The target is an IDEAL domain-containing protein from Bacillales.

Target sequence: MYVRLHKYHSEKFALCIKTDVIENFLIINMNCTKLSTLVFTKELSGSSIIIRGINANLQGNYAYDSADAFMEINLIEIDFPDNSDGDLEDEILKIAQKISNEFLWKIDLRE

Starting nanobody, numbered sequentially along the chain: QVQLVESGGGLVQAGGSLRLSCAASRRISSFSSMAWFRQAPGKEREFVAKISGRSGSTTYGDSVKGRFTISRDNAEYLVYLQMDSLKPEDTAVYYCAAKNRFSIGPGEVPYTYWGQGTQVTVSS

Predicted structure:
């Protein structure tokens, strides 16, 4: 396990959100299905997407996996099928916007 | 689920060239960007080069600008790092990394997918 540069938000929010808070929001308000701690799925237009909560300050050099159980997180990532088209991506953006609005976080829209 | 595998590292004399490859298990356009980083023993990981997943725009670290070129193949599963005019200070483990398009957080989004790295050694 390798610790990389931590990034806490500069826009007056706590740098992390408690895991219980985000999990309740995703289950109750976003109607996501919990697969494991900090790992959720949701059906969109016949495709399944994966939503993961991450504490970026603790990640190593390998692909992230769901075995890490964080008590608080500072990042949410959404994965989707490789053969997805633009319509699915537009729906995913709407999901990302709802999460962004709830926690007053930002979606990385750069390039 | 996402896998990144680097190849092409090795031993080369100063002034020489190497090309590194990164094979991704997803289309490059499905990421916000892909990048090369490097880490020499006892040093912090250093940004080398980045290519945007959709536009193909490139960015380079100051220490490699003009000598290294990042590119991708037409099939969208391979990213390359062409390294020319190599110097002993380029000796490092080189890592391929990718940033998700749909990452939400309070600040700058990190690269969350990383390969295992490939060693580049430049002898003087």
């Amino acid at each position: 396990m390798y610790v990389r540069l931590h990034k806490y938000h500069s826009e007056k929010f706590a740098l992390c959100i408690k895991t219980d808070v985000i999990e309740n929001f995703l289950i109750i308000n976003m109607n996501c299905t919990k697969l494991s701690t900090l790992v959720f799925t949701k059906e969109l237009s016949g495709s399944s997407i994966i939503i993961r909560g991450i504490n970026a300050n603790l990640q190593g050099n390998y692909a992230y996996d769901s075995a890490d159980a964080f008590m608080e997180i500072n990042l949410i990532e959404i994965d989707f099928p490789d053969n997805s088209d633009g319509d699915l991506e537009d729906e995913i953006l709407k999901i990302a916007q709802k999460i962004s609005n709830e926690f007053l976080w930002k979606i990385d829209l750069r390039e | 689920q996402v896998q990144l595998v680097e190849s092409g590292g090795g031993l080369v004399q100063a002034g020489g060239s190497l090309r590194l490859s990164c094979a991704a298990s997803r289309r490059i356009s499905s990421f916000s960007s892909m990048a090369w980083f490097r880490q020499a023993p006892g040093k912090e990981r250093e940004f080398v080069a980045k290519i945007s997943g959709r536009s193909g725009s490139t960015t380079y670290g100051d220490s490699v600008k003009g000598r290294f070129t990042i590119s991708r193949d037409n099939a969208e599963y391979l990213v390359y790092l062409q390294m020319d005019s190599l110097k002993p200070e380029d000796t490092a483990v080189y890592y391929c990394a990718a940033k998700n398009r749909f990452s939400i957080g309070p600040g700058e989004v990190p690269y969350t997918y990383w390969g295992q790295g490939t060693q580049v050694t430049v002898s003087s």

All structures and effects reported here are computed by a structural model, and although plausible, none has been checked by experiment.

The first mutant, F102D in CDR3, is predicted to impair binding relative to the starting design, which serves as the parent. Binder F102 forms a backbone hydrogen bond with target I78 and rests against target F80, E89, I92 and L93. The mutant cannot be placed reliably on the target, probably because aspartate brings a negative charge into a largely hydrophobic site beside a glutamate.

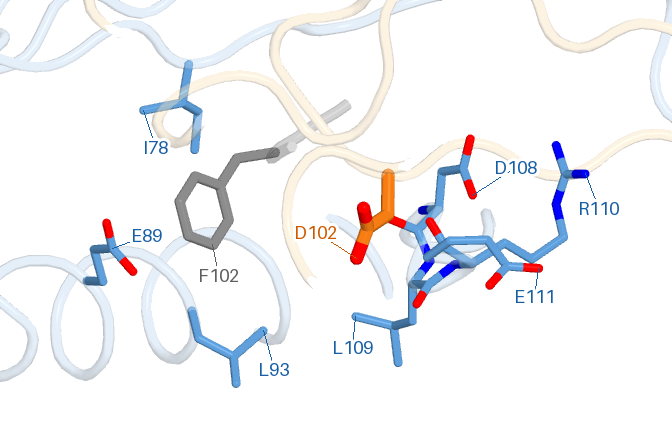
F102D overlaid on the parent's pose near target I78, E89 and L93, with the old side chain gray, the new one orange and target residues blue. Each close-up shows one of several predicted models, with close polar atoms joined by dashes; a bond that most other predictions lack is treated as absent in the text.

With G107P, also in CDR3, predicted affinity falls. Binder G107 has no persistent contact to lose, yet the mutant's placement is uncertain. Proline may forbid a backbone shape that the loop needs.

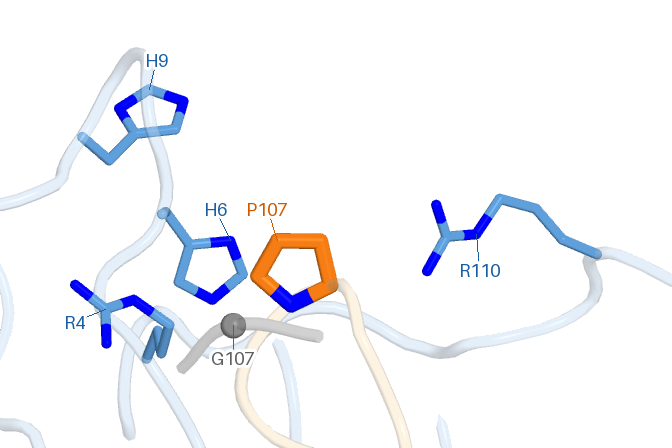
G107P with target R4, H6, H9 and R110.

R101H gives a predicted loss. In the parent, R101 of CDR3 forms a salt bridge with target E89. Histidine is shorter and mostly uncharged, so it is unlikely to replace that pairing, and no dependable binding mode emerges.

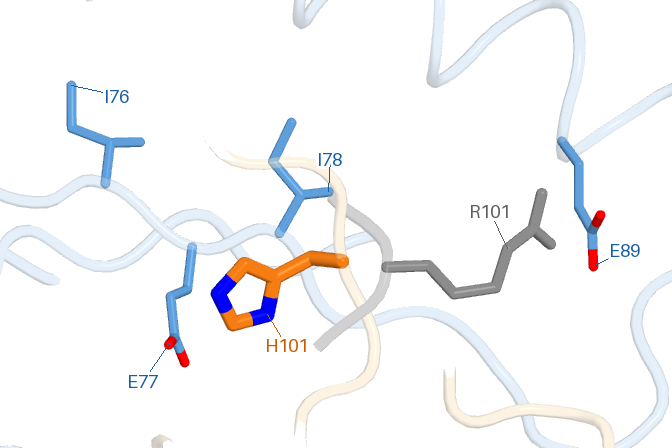
R101H overlaid on the parent's pose near target E77, I78 and E89.

The mutant R26G+R101P is expected to be a weaker binder. It removes the salt bridges from R26 in CDR1 to target D79 and from binder R101 to target E89, and the model does not settle on a complex. Losing positive charge opposite an acidic surface is a plausible cause, although both swaps also alter backbone flexibility.

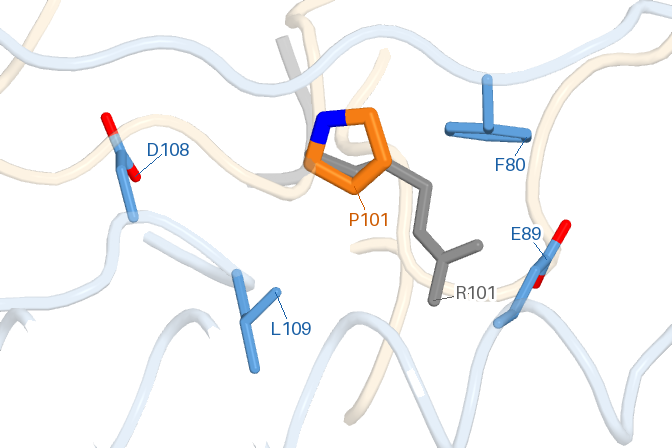
R101P with target F80, E89, D108 and L109.

Predicted affinity also falls with R54Y+I104T. R54 in CDR2 only grazes target E89 and E111, whereas I104 in CDR3 pairs with the backbone of target I76 and fills a pocket lined by target I76, I78, A96, I99, S100, W105 and I107. The mutant has no well-defined pose. A small, polar threonine seems ill suited to that pocket, but its effect is not separated from that of R54Y.

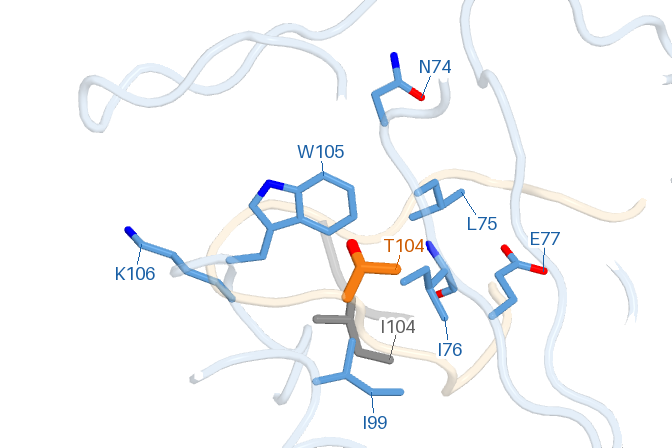
I104T overlaid on the parent's pose near target I76, I99 and W105.

S30R+F102Y is predicted to improve binding and becomes the parent. In CDR1, S30 touched only target F80, while R30 also reaches target D82 and hydrogen-bonds to the backbone of target P81 and D82. Binder Y102 keeps the backbone bond to target I78 and most of the ring's packing, exchanges target L93 for L109, and adds a hydrogen bond to target E89.

The pose shifts, and hydrogen bonds from binder S32, Y77 and N100 to target R110, D82 and D79, respectively, are lost. Both new side chains add polar contacts while retaining packing, so either could account for the gain.

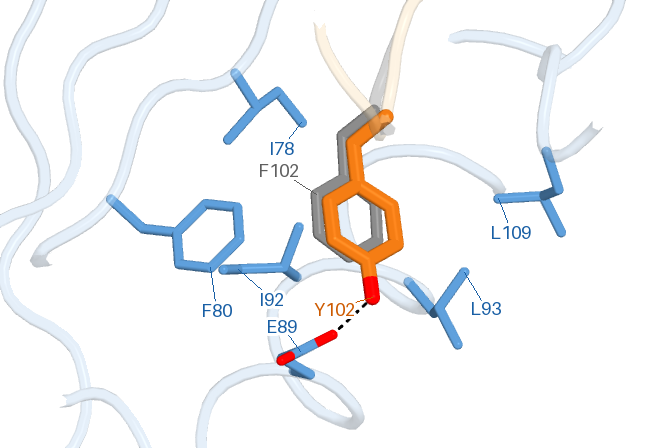
F102Y with target I78, F80, E89, I92 and L109.

R27H+Y102N produces a large predicted loss. R27 in CDR1 lay against target D82, and binder Y102 covered target F80, I92 and L109 while bonding to target E89. The new contacts cannot be read with confidence. Asparagine can hydrogen-bond but lacks the ring's reach and hydrophobic surface, and histidine gives up a positive charge near an aspartate.

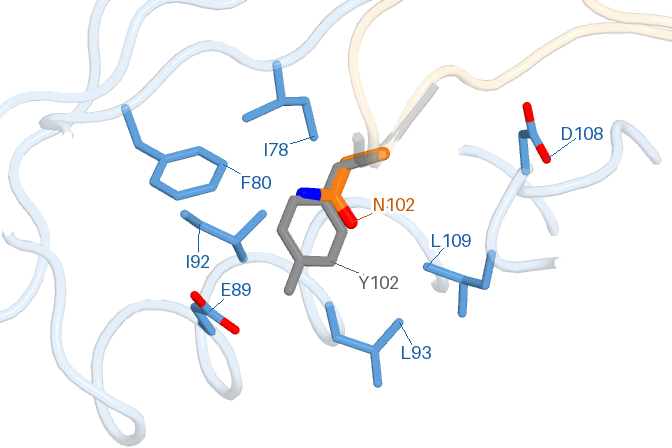
Y102N with target I78, F80, E89 and I92.

R30F+T112H is predicted to impair binding. Binder F30 lies against target D79 and F80 but cannot make the arginine's hydrogen bonds to the backbone of target P81 and D82. In CDR3, H112 keeps the threonine's bond to target E77 and adds packing and a hydrogen bond with target Y62.

As the pose shifts, binder W114 leaves target Y62 and binder E108 gains a salt bridge with target R110. The lost bonds at position 30 may outweigh these additions, though neither swap is tested alone.

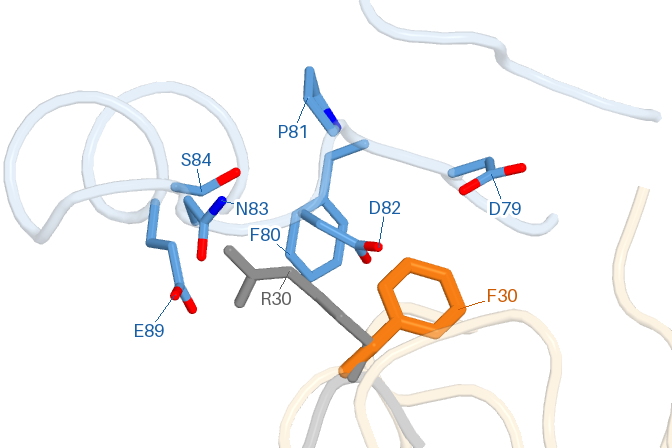
R30F with target D79, F80, P81 and D82.

For R30G+Y102F, predicted affinity falls sharply, and the complex is poorly defined. Glycine removes the side chain that engaged target F80, P81 and D82, and phenylalanine removes the hydroxyl available to target E89. The starting design also had F102, so the ring itself is tolerated, but the loss cannot be divided between the swaps.

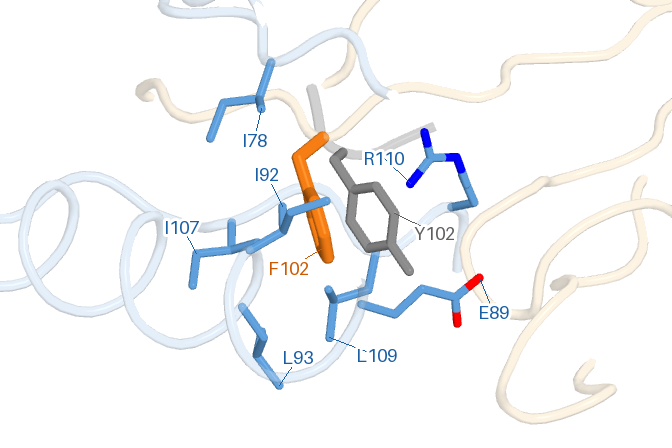
Y102F with target I78, E89, I92 and L93.

S32N in CDR1 leaves predicted affinity essentially unchanged, and the parent is retained. Binder S32 only brushes target R110 and E111, while N32 hydrogen-bonds to the backbone of target R110. The pose shifts and binder P110 meets target Y8, but these added contacts bring no evident benefit.

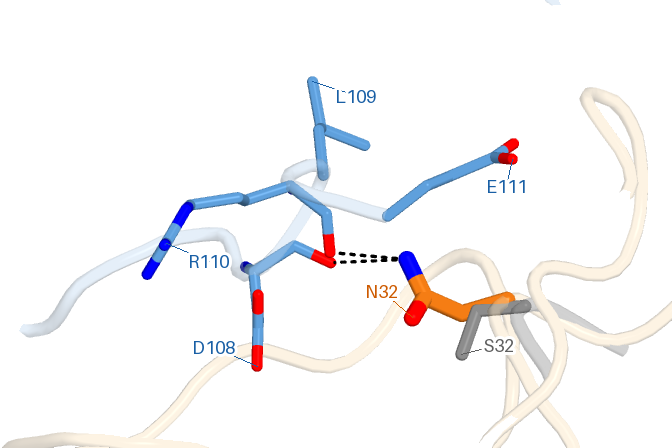
S32N with target D108, L109, R110 and E111.

S33F+G105M is expected to be a weaker binder. In CDR1, F33 rests on target E111, which the serine scarcely reached. In CDR3, M105 keeps the glycine's backbone bond to target K106 and adds contact with target L75. Binder S52 gains a hydrogen bond to target E111, but binder K50, V109 and W114 lose their contacts with target E111, L75 and Y62, respectively. The added bulk appears to displace existing interactions.

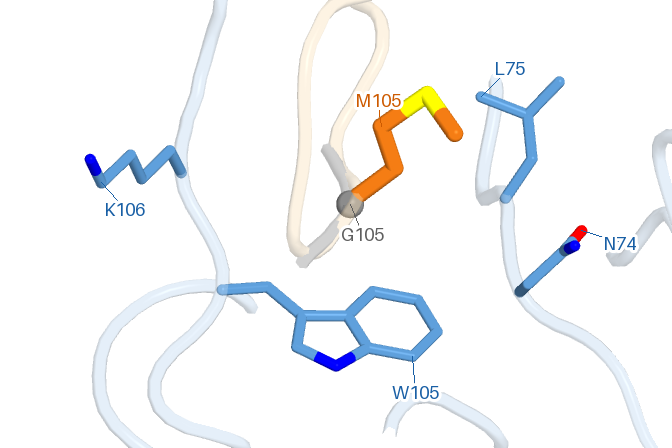
G105M with target N74, L75, W105 and K106.

P106K+Y111Q, both in CDR3, gives a large predicted loss. Binder P106 sat against target L15 and W105, and binder Y111 made only marginal contact with target Y62. No reliable pose is found. A flexible, charged lysine probably suits that hydrophobic patch poorly, although the tyrosine may also help support the loop.

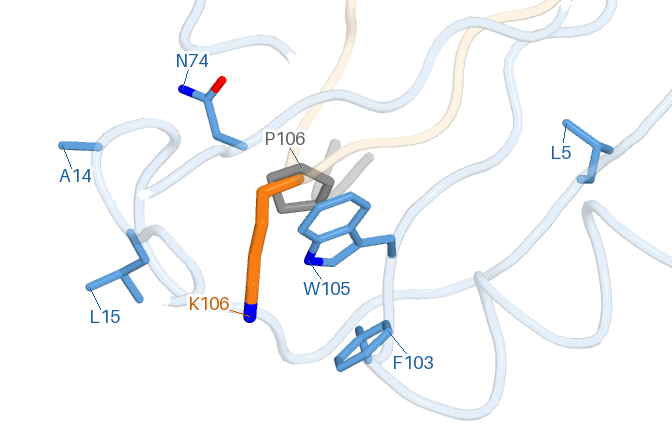
P106K with target A14, L15, N74 and W105.

When G107P is tried on the current parent, predicted affinity again falls. The glycine has no lasting contact, and the proline merely grazes target Y2. The contacts do not explain the result, but a loss in both backgrounds supports a conformational role for binder G107.

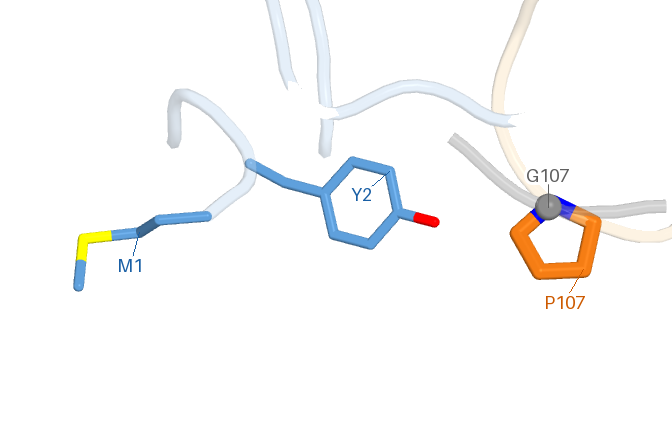
G107P with target M1 and Y2.

R54K+G107S is predicted to impair binding. In this parent, binder R54 forms a salt bridge with target E89, whereas K54 holds no steady contact despite carrying the same charge. Binder position 107 stays off the target as either residue. The shorter reach of lysine, the reduced backbone freedom of serine, or both may be responsible.

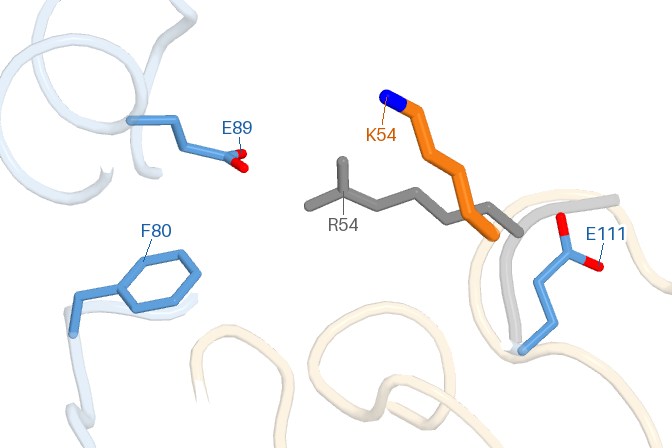
R54K with target F80, E89 and E111.

With S32H, predicted affinity drops steeply. Binder S32 lies just within reach of target R110 and E111, and the histidine mutant cannot be positioned with confidence. Since asparagine is tolerated here, the larger, rigid ring may not fit beside the end of the target chain.

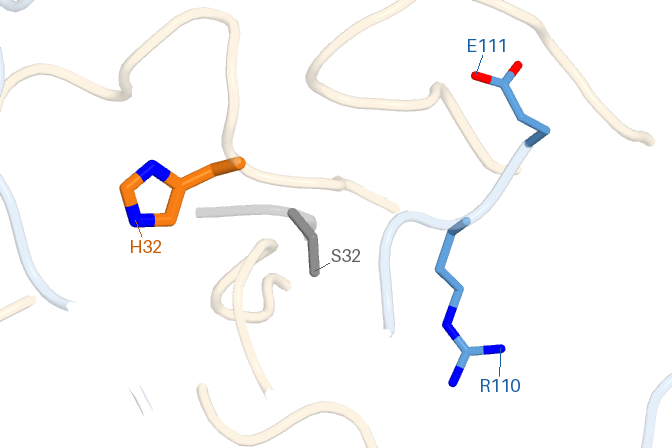
S32H with target R110 and E111.

R27F+T112D is expected to be a much weaker binder. Binder R27 contacted target D82, and binder T112 hydrogen-bonded to target E77. The mutant's pose is unresolved, but both swaps make the binder more negative opposite acidic residues, and D112 may be repelled by target E77.

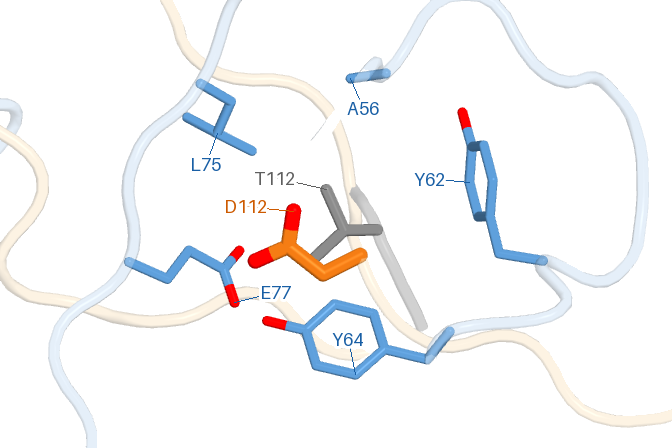
T112D overlaid on the parent's pose near target Y62, Y64 and E77.

S32N+N100L gives a predicted gain and is carried forward as the parent. Binder N32 hydrogen-bonds to the backbone of target D108 and R110, where serine made only glancing contact. In CDR3, L100 gives up the asparagine's hydrogen bond to target E77 and lies across both E77 and D79, presumably against their nonpolar portions.

Binder Y77 regains its bond to target D82, binder E108 pairs with target R110, and binder P110 meets target F13. Binder K50 and P106 lose contact with target E111 and L15, respectively. Because S32N alone made no appreciable difference, the gain likely comes from N100L or from the combination.

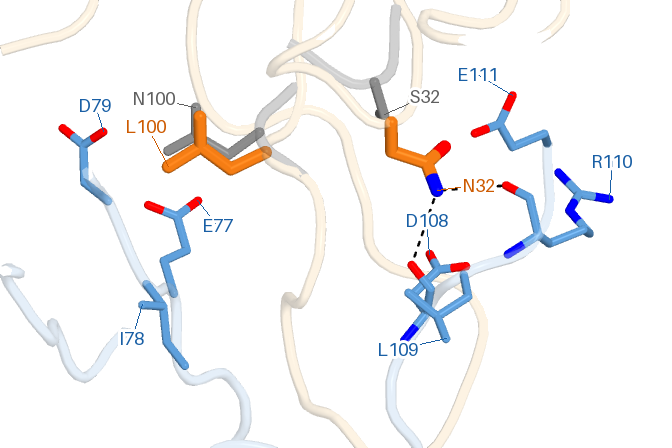
N100L+S32N with target E77, D79, D108 and R110.

Predicted affinity falls with S103L in CDR3. The leucine keeps the serine's backbone bond to target D108 and adds packing against target L75 and E77. Binder R26 gains bonds to target F80 and D82, and binder R101 to target E89, while binder S55, Y77 and T112 lose hydrogen bonds to target E111, D82 and E77, respectively. Leucine may crowd its neighbors, but this mixed exchange does not clearly explain the loss.

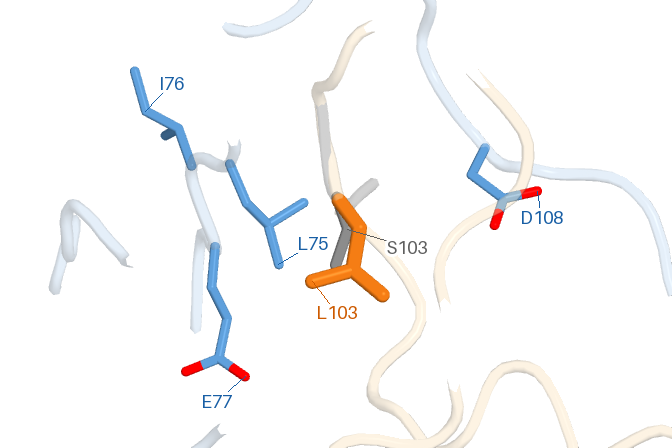
S103L with target L75, I76, E77 and D108.

I104M is predicted to improve binding and is retained. Like isoleucine, binder M104 pairs with the backbone of target I76 and contacts target I76, I78, A96 and I99, but it reaches target I107 in place of S100 and W105. The flexible, unbranched side chain may fit the hydrophobic pocket better.

Binder S55, R101 and P106 gain contact with target E111, L109 and N74, respectively. The predicted gain comes despite lost bonds from binder N32 to target R110 and from binder K99 and S103 to target D108.

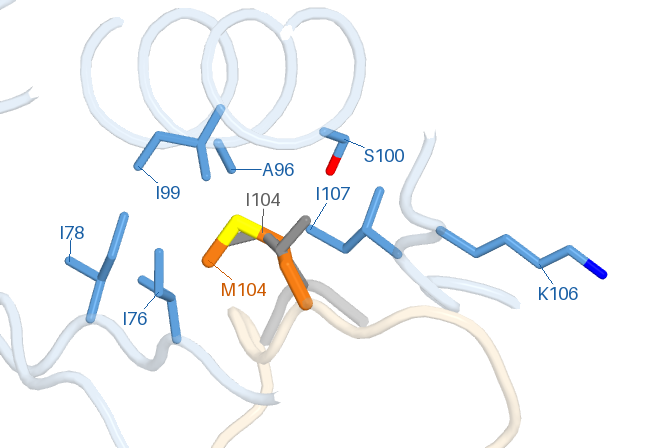
I104M with target I76, I78, A96, I99 and I107.

The best design overall combines S30R+S32N+N100L+F102Y+I104M. It is expected to be a much stronger binder than the starting design, although its modelled interface is only moderately certain.

Final sequence: QVQLVESGGGLVQAGGSLRLSCAASRRISRFNSMAWFRQAPGKEREFVAKISGRSGSTTYGDSVKGRFTISRDNAEYLVYLQMDSLKPEDTAVYYCAAKLRYSMGPGEVPYTYWGQGTQVTVSS

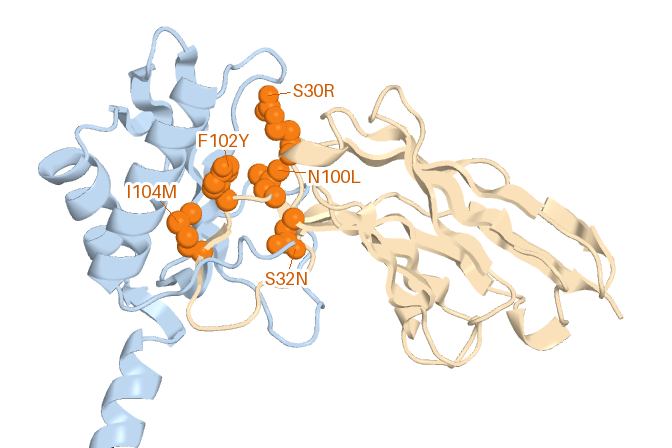
The final complex, with the target pale blue, the binder pale orange and side chains that differ from the start shown as orange spheres.

The predictions favor a CDR3 that pairs its backbone with target I76, I78 and K106 and presents hydrophobic side chains to the adjoining surface. Binder position 102 is best served by an aromatic ring beside target F80, I92 and L93, with tyrosine also able to bond to target E89. Position 104 favors methionine over isoleucine in the pocket formed by target I76, I78, A96 and I99. Leucine at binder position 100, in combination with N32, suits the surface of target E77 and D79, and binder P106 suits target L15 and W105.

Around this core, the favored designs face the acidic target residues D79, D82 and E89 with arginines at binder positions 26, 27, 30 and 54, and keep R101. They retain a small polar residue at binder position 32 and glycine at 107. The predictions argue against added negative charge, a ring at position 32, proline at 107 and leucine at 103. Less certainly, because the swaps came in pairs, they also disfavor small polar residues at 102 or 104 and extra bulk at 33 or 105, even where that bulk adds contacts.